The target is a DUF2591 domain-containing protein from Bacillales: MKTPNYHDFYPKELIAIGVDDLITLKESDTYNPYSPSTHWLIAVEGVQLPQPKIYYHWKVSVYPANSEGDFNWQKPYYCSAPMKLIDHAITLASSLAASSIKDELTSAALLEKIS

The starting design is a 94-residue minibinder: SLLEEFRRKFDFDALFRKFDENKPKSPAEILMGAAESFPGEIREFAREFLRENAEEIERDLESLKSSKEIHNALKELILSALWFGAEKLRRRRQ

Structure prediction before any mutation:
């Protein structure tokens, strides 16, 4: 079952998965060999907390996607903790994008979880 | 993405000035005015969110002590309204 594609709410630009990142991704439980991923989709997503409901917190999610931007929103490769300020989430997303271009996304995501 | 594009293009300084200059006005009304720039159906959902939460927004902003804290909260509130409207639209189209 495919998730809806939310092009207007998610980035249009995808980043090709490098060889080393692909090796690591294939060992993870988010990889589907029957629908191979070729790109990373890196998104800033709002998370509504129970109180106060007037503020969203922001998380960064990294999804394996195909070249058309299809992805499984239920299986991110990486998902940050919610952050209070949007600027912090955008900075993390930019850092992960830079790492993905260098074929270092899977290492960068692990470092973010540790710190 | 809609969030990143809005954050880059939106004139937050204008929002901060309007808030500072119109202190007798409800903060939600000022935010609803700023939301006029939101695209299409997102605008109306976001304005509904701001209207329904007007009292909580006022209480939250009144609890803050500095101009910096207030401006940060205004930025986060308008972005939260944008995200709420986008999510509401997304769910309706399903």
């Amino acid at each position: 079952m495919k998730t809806p594609n939310y092009h207007d709410f998610y980035p249009k630009e995808l980043i090709a998965i490098g060889v080393d990142d692909l090796i690591t991704l294939k060992e993870s439980d988010t990889y589907n060999p029957y629908s191979p991923s070729t790109h990373w989709l890196i998104a800033v997503e709002g998370v509504q907390l129970p109180q106060p409901k007037i503020y969203y917190h922001w998380k960064v999610s990294v999804y394996p996607a195909n070249s058309e931007g299809d992805f499984n929103w239920q299986k991110p490769y990486y998902c940050s903790a919610p952050m209070k300020l949007i600027d912090h989430a955008i900075t993390l997303a930019s850092s992960l994008a830079a790492s993905s271009i260098k074929d270092e996304l899977t290492s960068a995501a692990l470092l973010e979880k540790i710190s | 993405s809609l969030l990143e594009e809005f954050r880059r293009k939106f004139d937050f300084d204008a929002l901060f000035r309007k808030f500072d200059e119109n202190k007798p006005k409800s903060p939600a009304e000022i935010l609803m005015g700023a939301a006029e720039s939101f695209p299409g159906e997102i605008r109306e959902f976001a304005r509904e969110f701001l209207r329904e939460n007007a009292e909580e927004i006022e209480r939250d902003l009144e609890s803050l002590k500095s101009s910096k804290e207030i401006h940060n909260a205004l930025k986060e509130l308008i972005l939260s309204a944008l995200w709420f409207g986008a999510e509401k639209l997304r769910r309706r189209r399903q």

The site includes a target loop bearing I54, Y55 and Y56, strand residues V44 and W58, a helix carrying I86, D87 and I90, and an N-terminal patch around D8 and F9. The binder meets it with helices 1, 4 and 5. Every structure here, and every gain, loss or tie, is computed rather than measured. Each step mutates the incumbent, the best binder so far, and is compared with it.

Step 1 combines K75R and L77F, which seem to hurt predicted binding. Binder K75 forms a salt bridge with target D87, whereas arginine only grazes that residue. Binder F77 lies against target I54 and Y55, as the leucine did. The lost salt bridge is a plausible cause, although the two mutations are not tested apart.

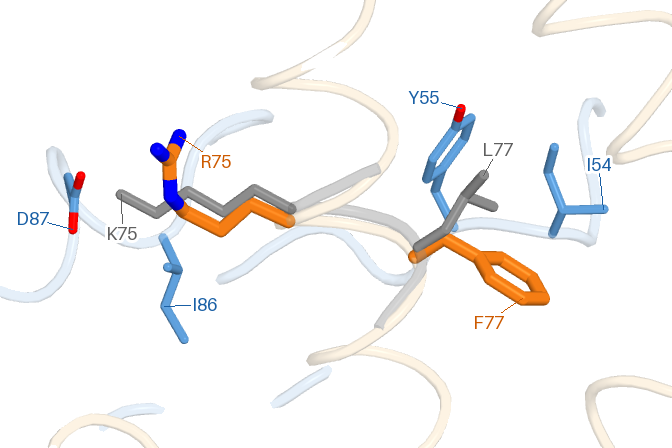
K75R and L77F near target I54, Y55, I86 and D87, with old side chains in gray, new ones in orange and target residues in blue. Throughout, dashed lines are the polar contacts of just the one model drawn; the text counts only contacts that most of the models share.

Step 2 tries R7F with L89H, and the binding outlook is likely neutral. In helix 1, binder R7 pairs with the charge of target D87 and leans on target I90. Phenylalanine gives up both and rests against target I86 and D87, perhaps an even trade. Binder position 89 has no lasting contact either way.

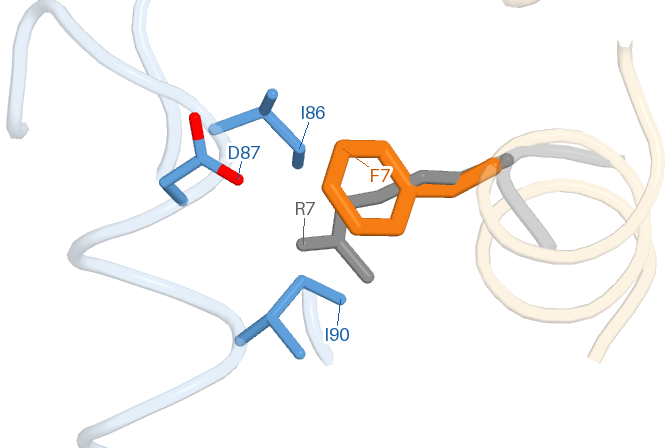
R7F beside target I86, D87 and I90.

With R90A, in step 3, the binder is expected to track the incumbent closely. Shortening this helix 5 side chain loses target F9 but keeps target Y6, while binder E87 gains a hydrogen bond to target Y56. The arginine appears dispensable, but a tie leaves the incumbent in place.

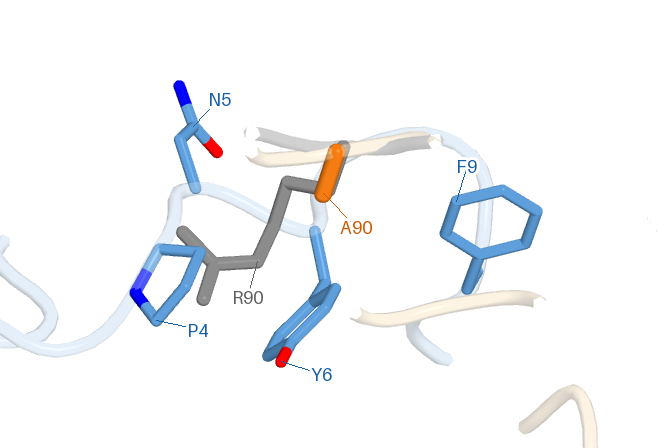
R90A beside target P4, N5, Y6 and F9.

In step 4, modelling suggests that E76D hinders recognition of the target. From helix 5, binder E76 nestles among target Y55, L85 and I86, hydrogen bonding to target W58 and the backbone of I86. Aspartate, one methylene shorter, keeps only Y55 of these and forms a salt bridge with target K84. The charge is unchanged, so reach is probably what matters.

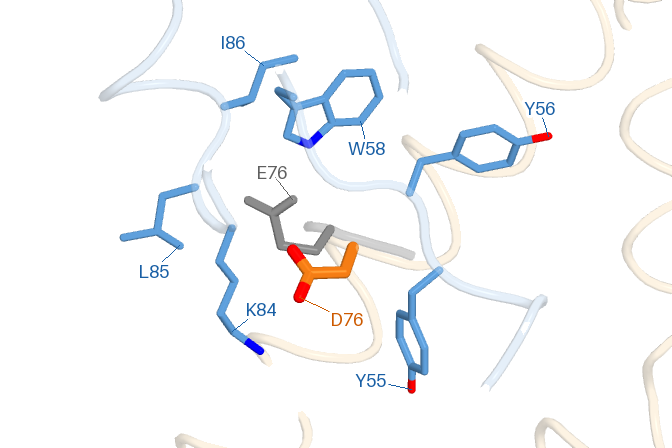
E76D among target Y55, Y56, W58, K84, L85 and I86.

Step 5 makes R7Y, which seems to help predicted binding. The salt bridge to target D87 becomes a hydrogen bond, and the ring lies across target I86, D87 and I90. Binder E4 also picks up target V44, and binder K75 picks up target I86. Tyrosine may suit this helix because it covers the isoleucines while offering the aspartate a hydroxyl, which phenylalanine lacks. R7Y joins the incumbent.

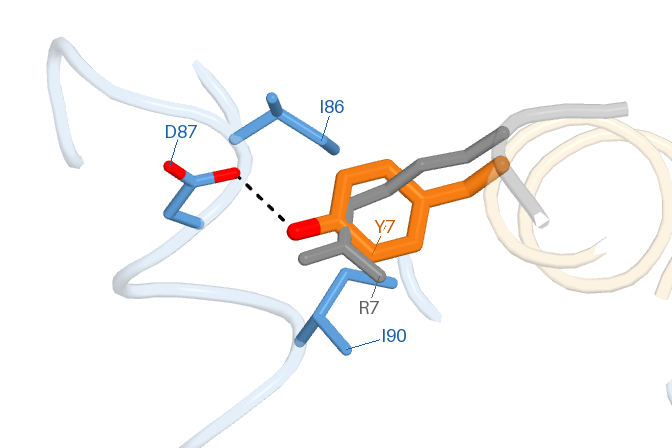
R7Y beside target I86, D87 and I90.

For G40P with R92A, in step 6, the predicted effect is neutral. Neither binder position, in helices 4 and 5 respectively, holds a contact with the target before or after, and neither mutation is kept.

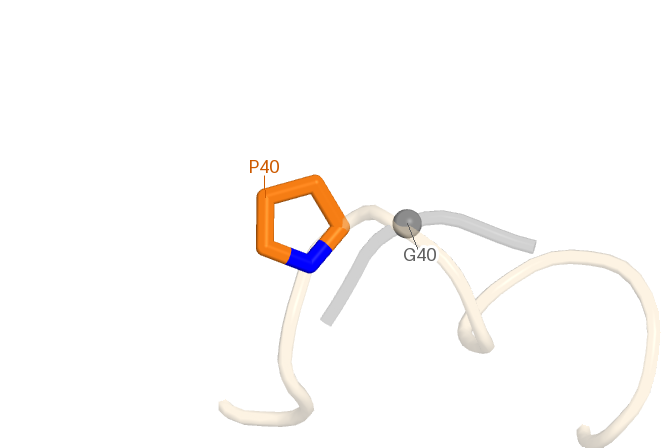
G40P, with no target residue close enough to draw.

Step 7 includes E4A and E76K, and the binder is expected to underperform the incumbent. Alanine loses the contact with target V44. Lysine keeps only target Y55, without the hydrogen bonds to W58 and I86, and neighbouring binder K75 loses its salt bridge to target D87. Lysine cannot accept hydrogen bonds as glutamate does, which makes position 76 the likelier culprit, though E4A may contribute.

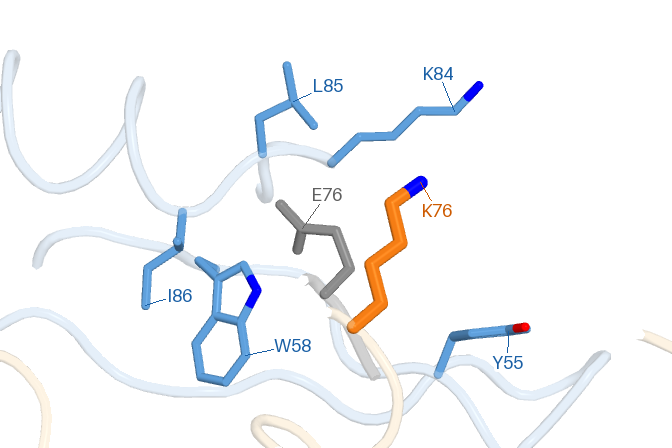
E76K among target Y55, W58, K84, L85 and I86.

Step 8 takes G40P alone, and modelling suggests that it leaves recognition about the same. Proline, like glycine, stays clear of the target. Elsewhere binder A73 gains target Y55 and binder E4 loses target V44, with no evident net effect.

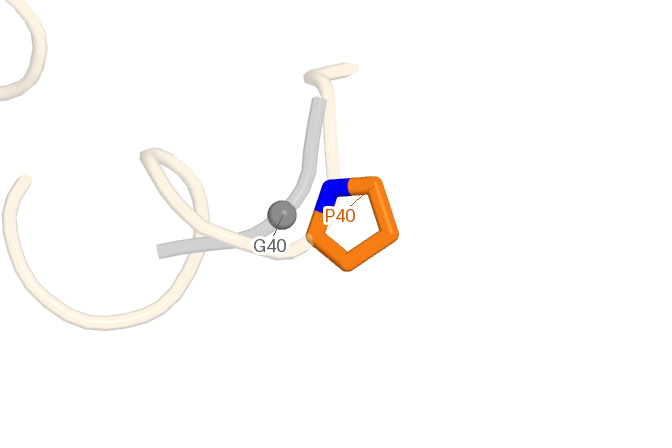
G40P in close-up, with no target residue in range.

Step 9 pairs Y7R with Q94L, a change that seems to hurt predicted binding. Arginine restores the salt bridge to target D87 and touches target I86 and I90, while leucine at the binder's C-terminus loses a contact with target K2. The pair cannot be separated here, but the result agrees with step 5 in favoring tyrosine over a charge pair.

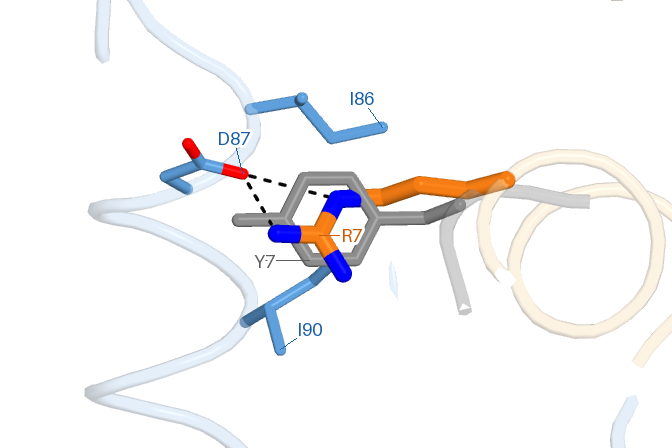
Y7R beside target I86, D87 and I90.

Step 10 brings L2I and A86M, and the computed binding outlook is positive. In helix 1, binder I2 keeps the backbone hydrogen bond to target D8, and its packing shifts from target F9 to D8. In helix 5, binder M86 touches target F9, as alanine did. The longer, flexible methionine may cover that aromatic ring better, but neither mutation can be credited alone. Both join R7Y in the incumbent.

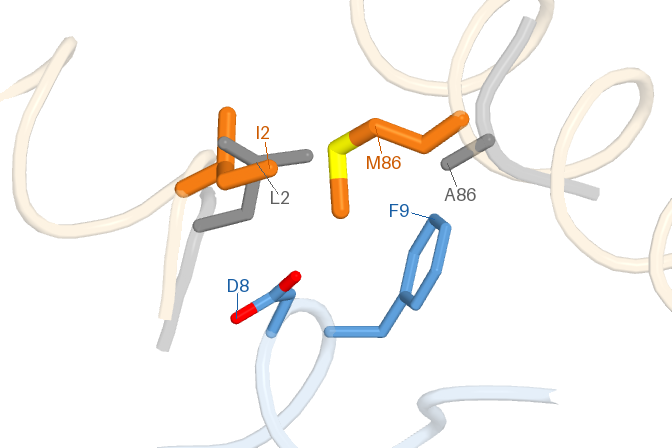
L2I and A86M beside target D8 and F9.

Step 11 puts E76D into this new background, where it is expected to fall short of the incumbent. Aspartate again keeps target Y55 but loses target L85, I86 and the hydrogen bond to W58. Binder N72 gains a contact with target L85, apparently too little to compensate.

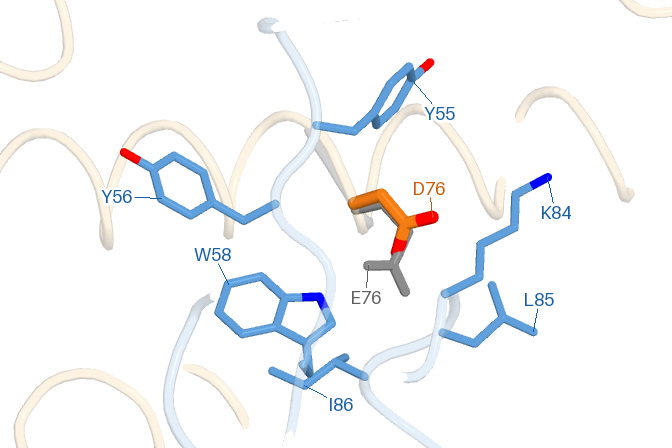
E76D with target Y55, Y56, W58, K84, L85 and I86.

In step 12, modelling suggests that I30V does not affect recognition. This helix 3 position has no persistent contact with the target with either side chain, so trimming a methyl group takes nothing directly from the interface.

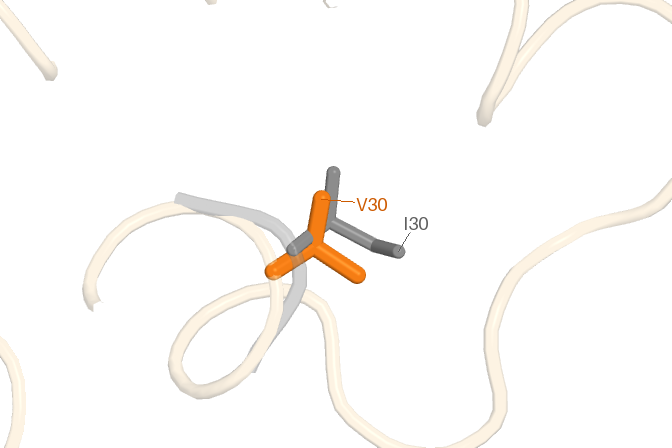
I30V, with no target residue near enough to show.

Step 13 makes N72Q, which seems to do little to predicted binding. Asparagine in helix 5 has no stable partner on the target, while the longer glutamine reaches target L85 and hydrogen bonds to target D87. Binder R93 also gains a salt bridge with target D8. These added contacts do not explain the tie, and the incumbent stands.

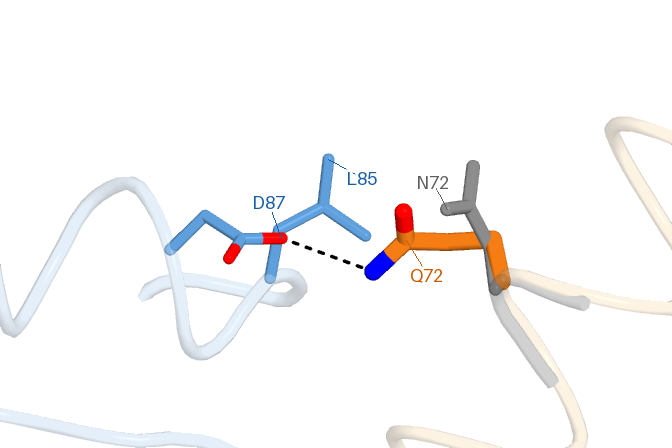
N72Q beside target L85 and D87.

For F16Y with D60E, in step 14, the binding outlook is likely neutral. Binder position 16, in helix 2, stays off the interface. In helix 4, binder E60 reproduces the aspartate's contacts with target I54 and Y55, including the hydrogen bond to Y55. This spot appears to accept an acid of either length.

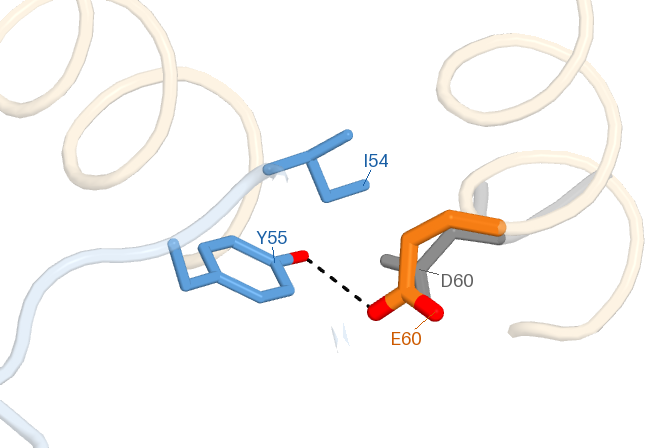
D60E beside target I54 and Y55.

With E4L, in step 15, the binder is predicted to stay level with the incumbent. Glutamate in helix 1 hydrogen bonds to the backbone of target V44, whereas leucine sits against target V44 and I90. Nonpolar contact seems to replace the polar one at about equal value.

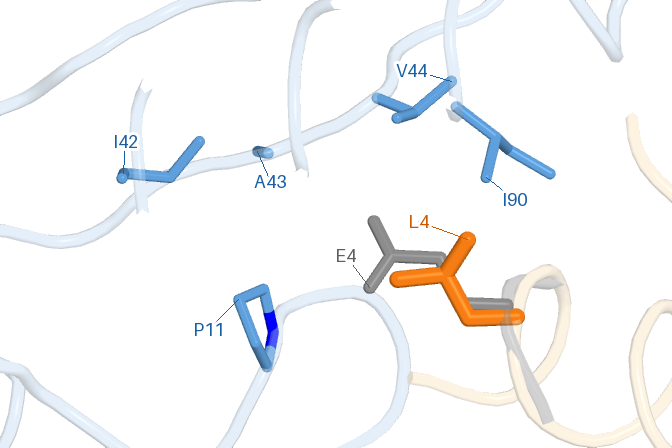
E4L near target P11, I42, A43, V44 and I90.

Step 16 combines Y7H and E76S, and modelling suggests that they hinder recognition. Histidine retains the hydrogen bond to target D87 and contact with target I86 and I90, though its smaller ring no longer rests on D87. Serine keeps only target Y55, losing the hydrogen bonds to W58 and I86. That loss resembles E76D and could account for the decline, but histidine may share the blame.

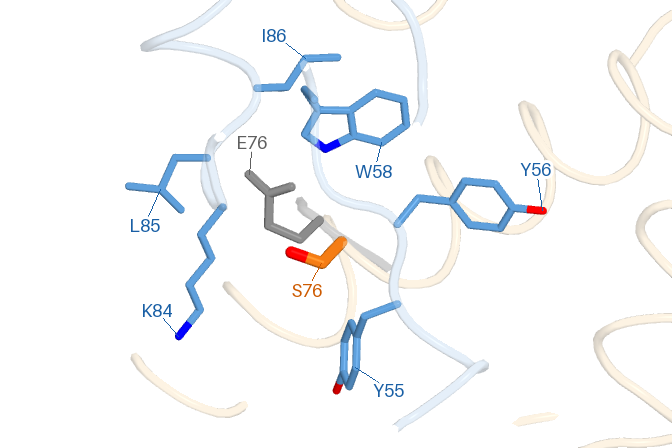
E76S among target Y55, Y56, W58, K84, L85 and I86.

The best design comes from step 10, carries L2I, R7Y and A86M, and is predicted to bind far better than the start, with a confidently modelled interface: SILEEFYRKFDFDALFRKFDENKPKSPAEILMGAAESFPGEIREFAREFLRENAEEIERDLESLKSSKEIHNALKELILSALWFGMEKLRRRRQ

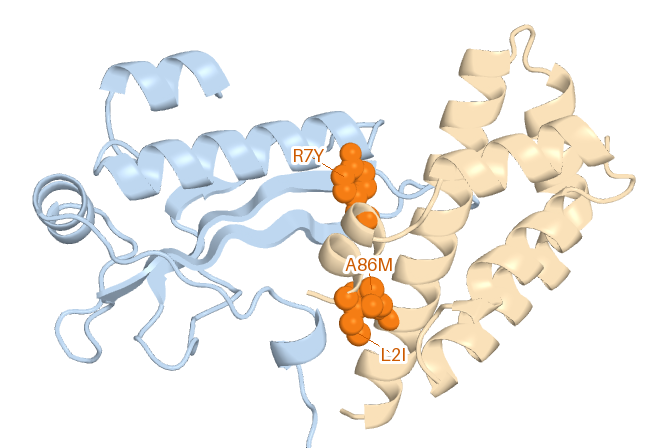
The final complex, with the target in pale blue, the binder in pale orange and the side chains of L2I, R7Y and A86M as orange spheres.

Against this target, the predictions favor glutamate at binder position 76, long enough to accept hydrogen bonds from target W58 and the I86 backbone. At position 7 they favor tyrosine, which covers target I86 and I90 while bonding to D87. Isoleucine at 2 and methionine at 86 are favored as a pair, beside target D8 and F9. Binder K75 and L77 are best kept, the first pairing with target D87 and the second lying against target I54 and Y55. Binder L3, L79, S80, W83 and F84 also line the interface around target Y56 and W58, though no step tests them.

The predictions argue against shortening position 76 or reversing its charge, returning to arginine at 7, and enlarging 75 and 77 together. They tolerate the substitutions tried at binder positions 4, 60, 72 and 90, and show no gain from those away from the interface.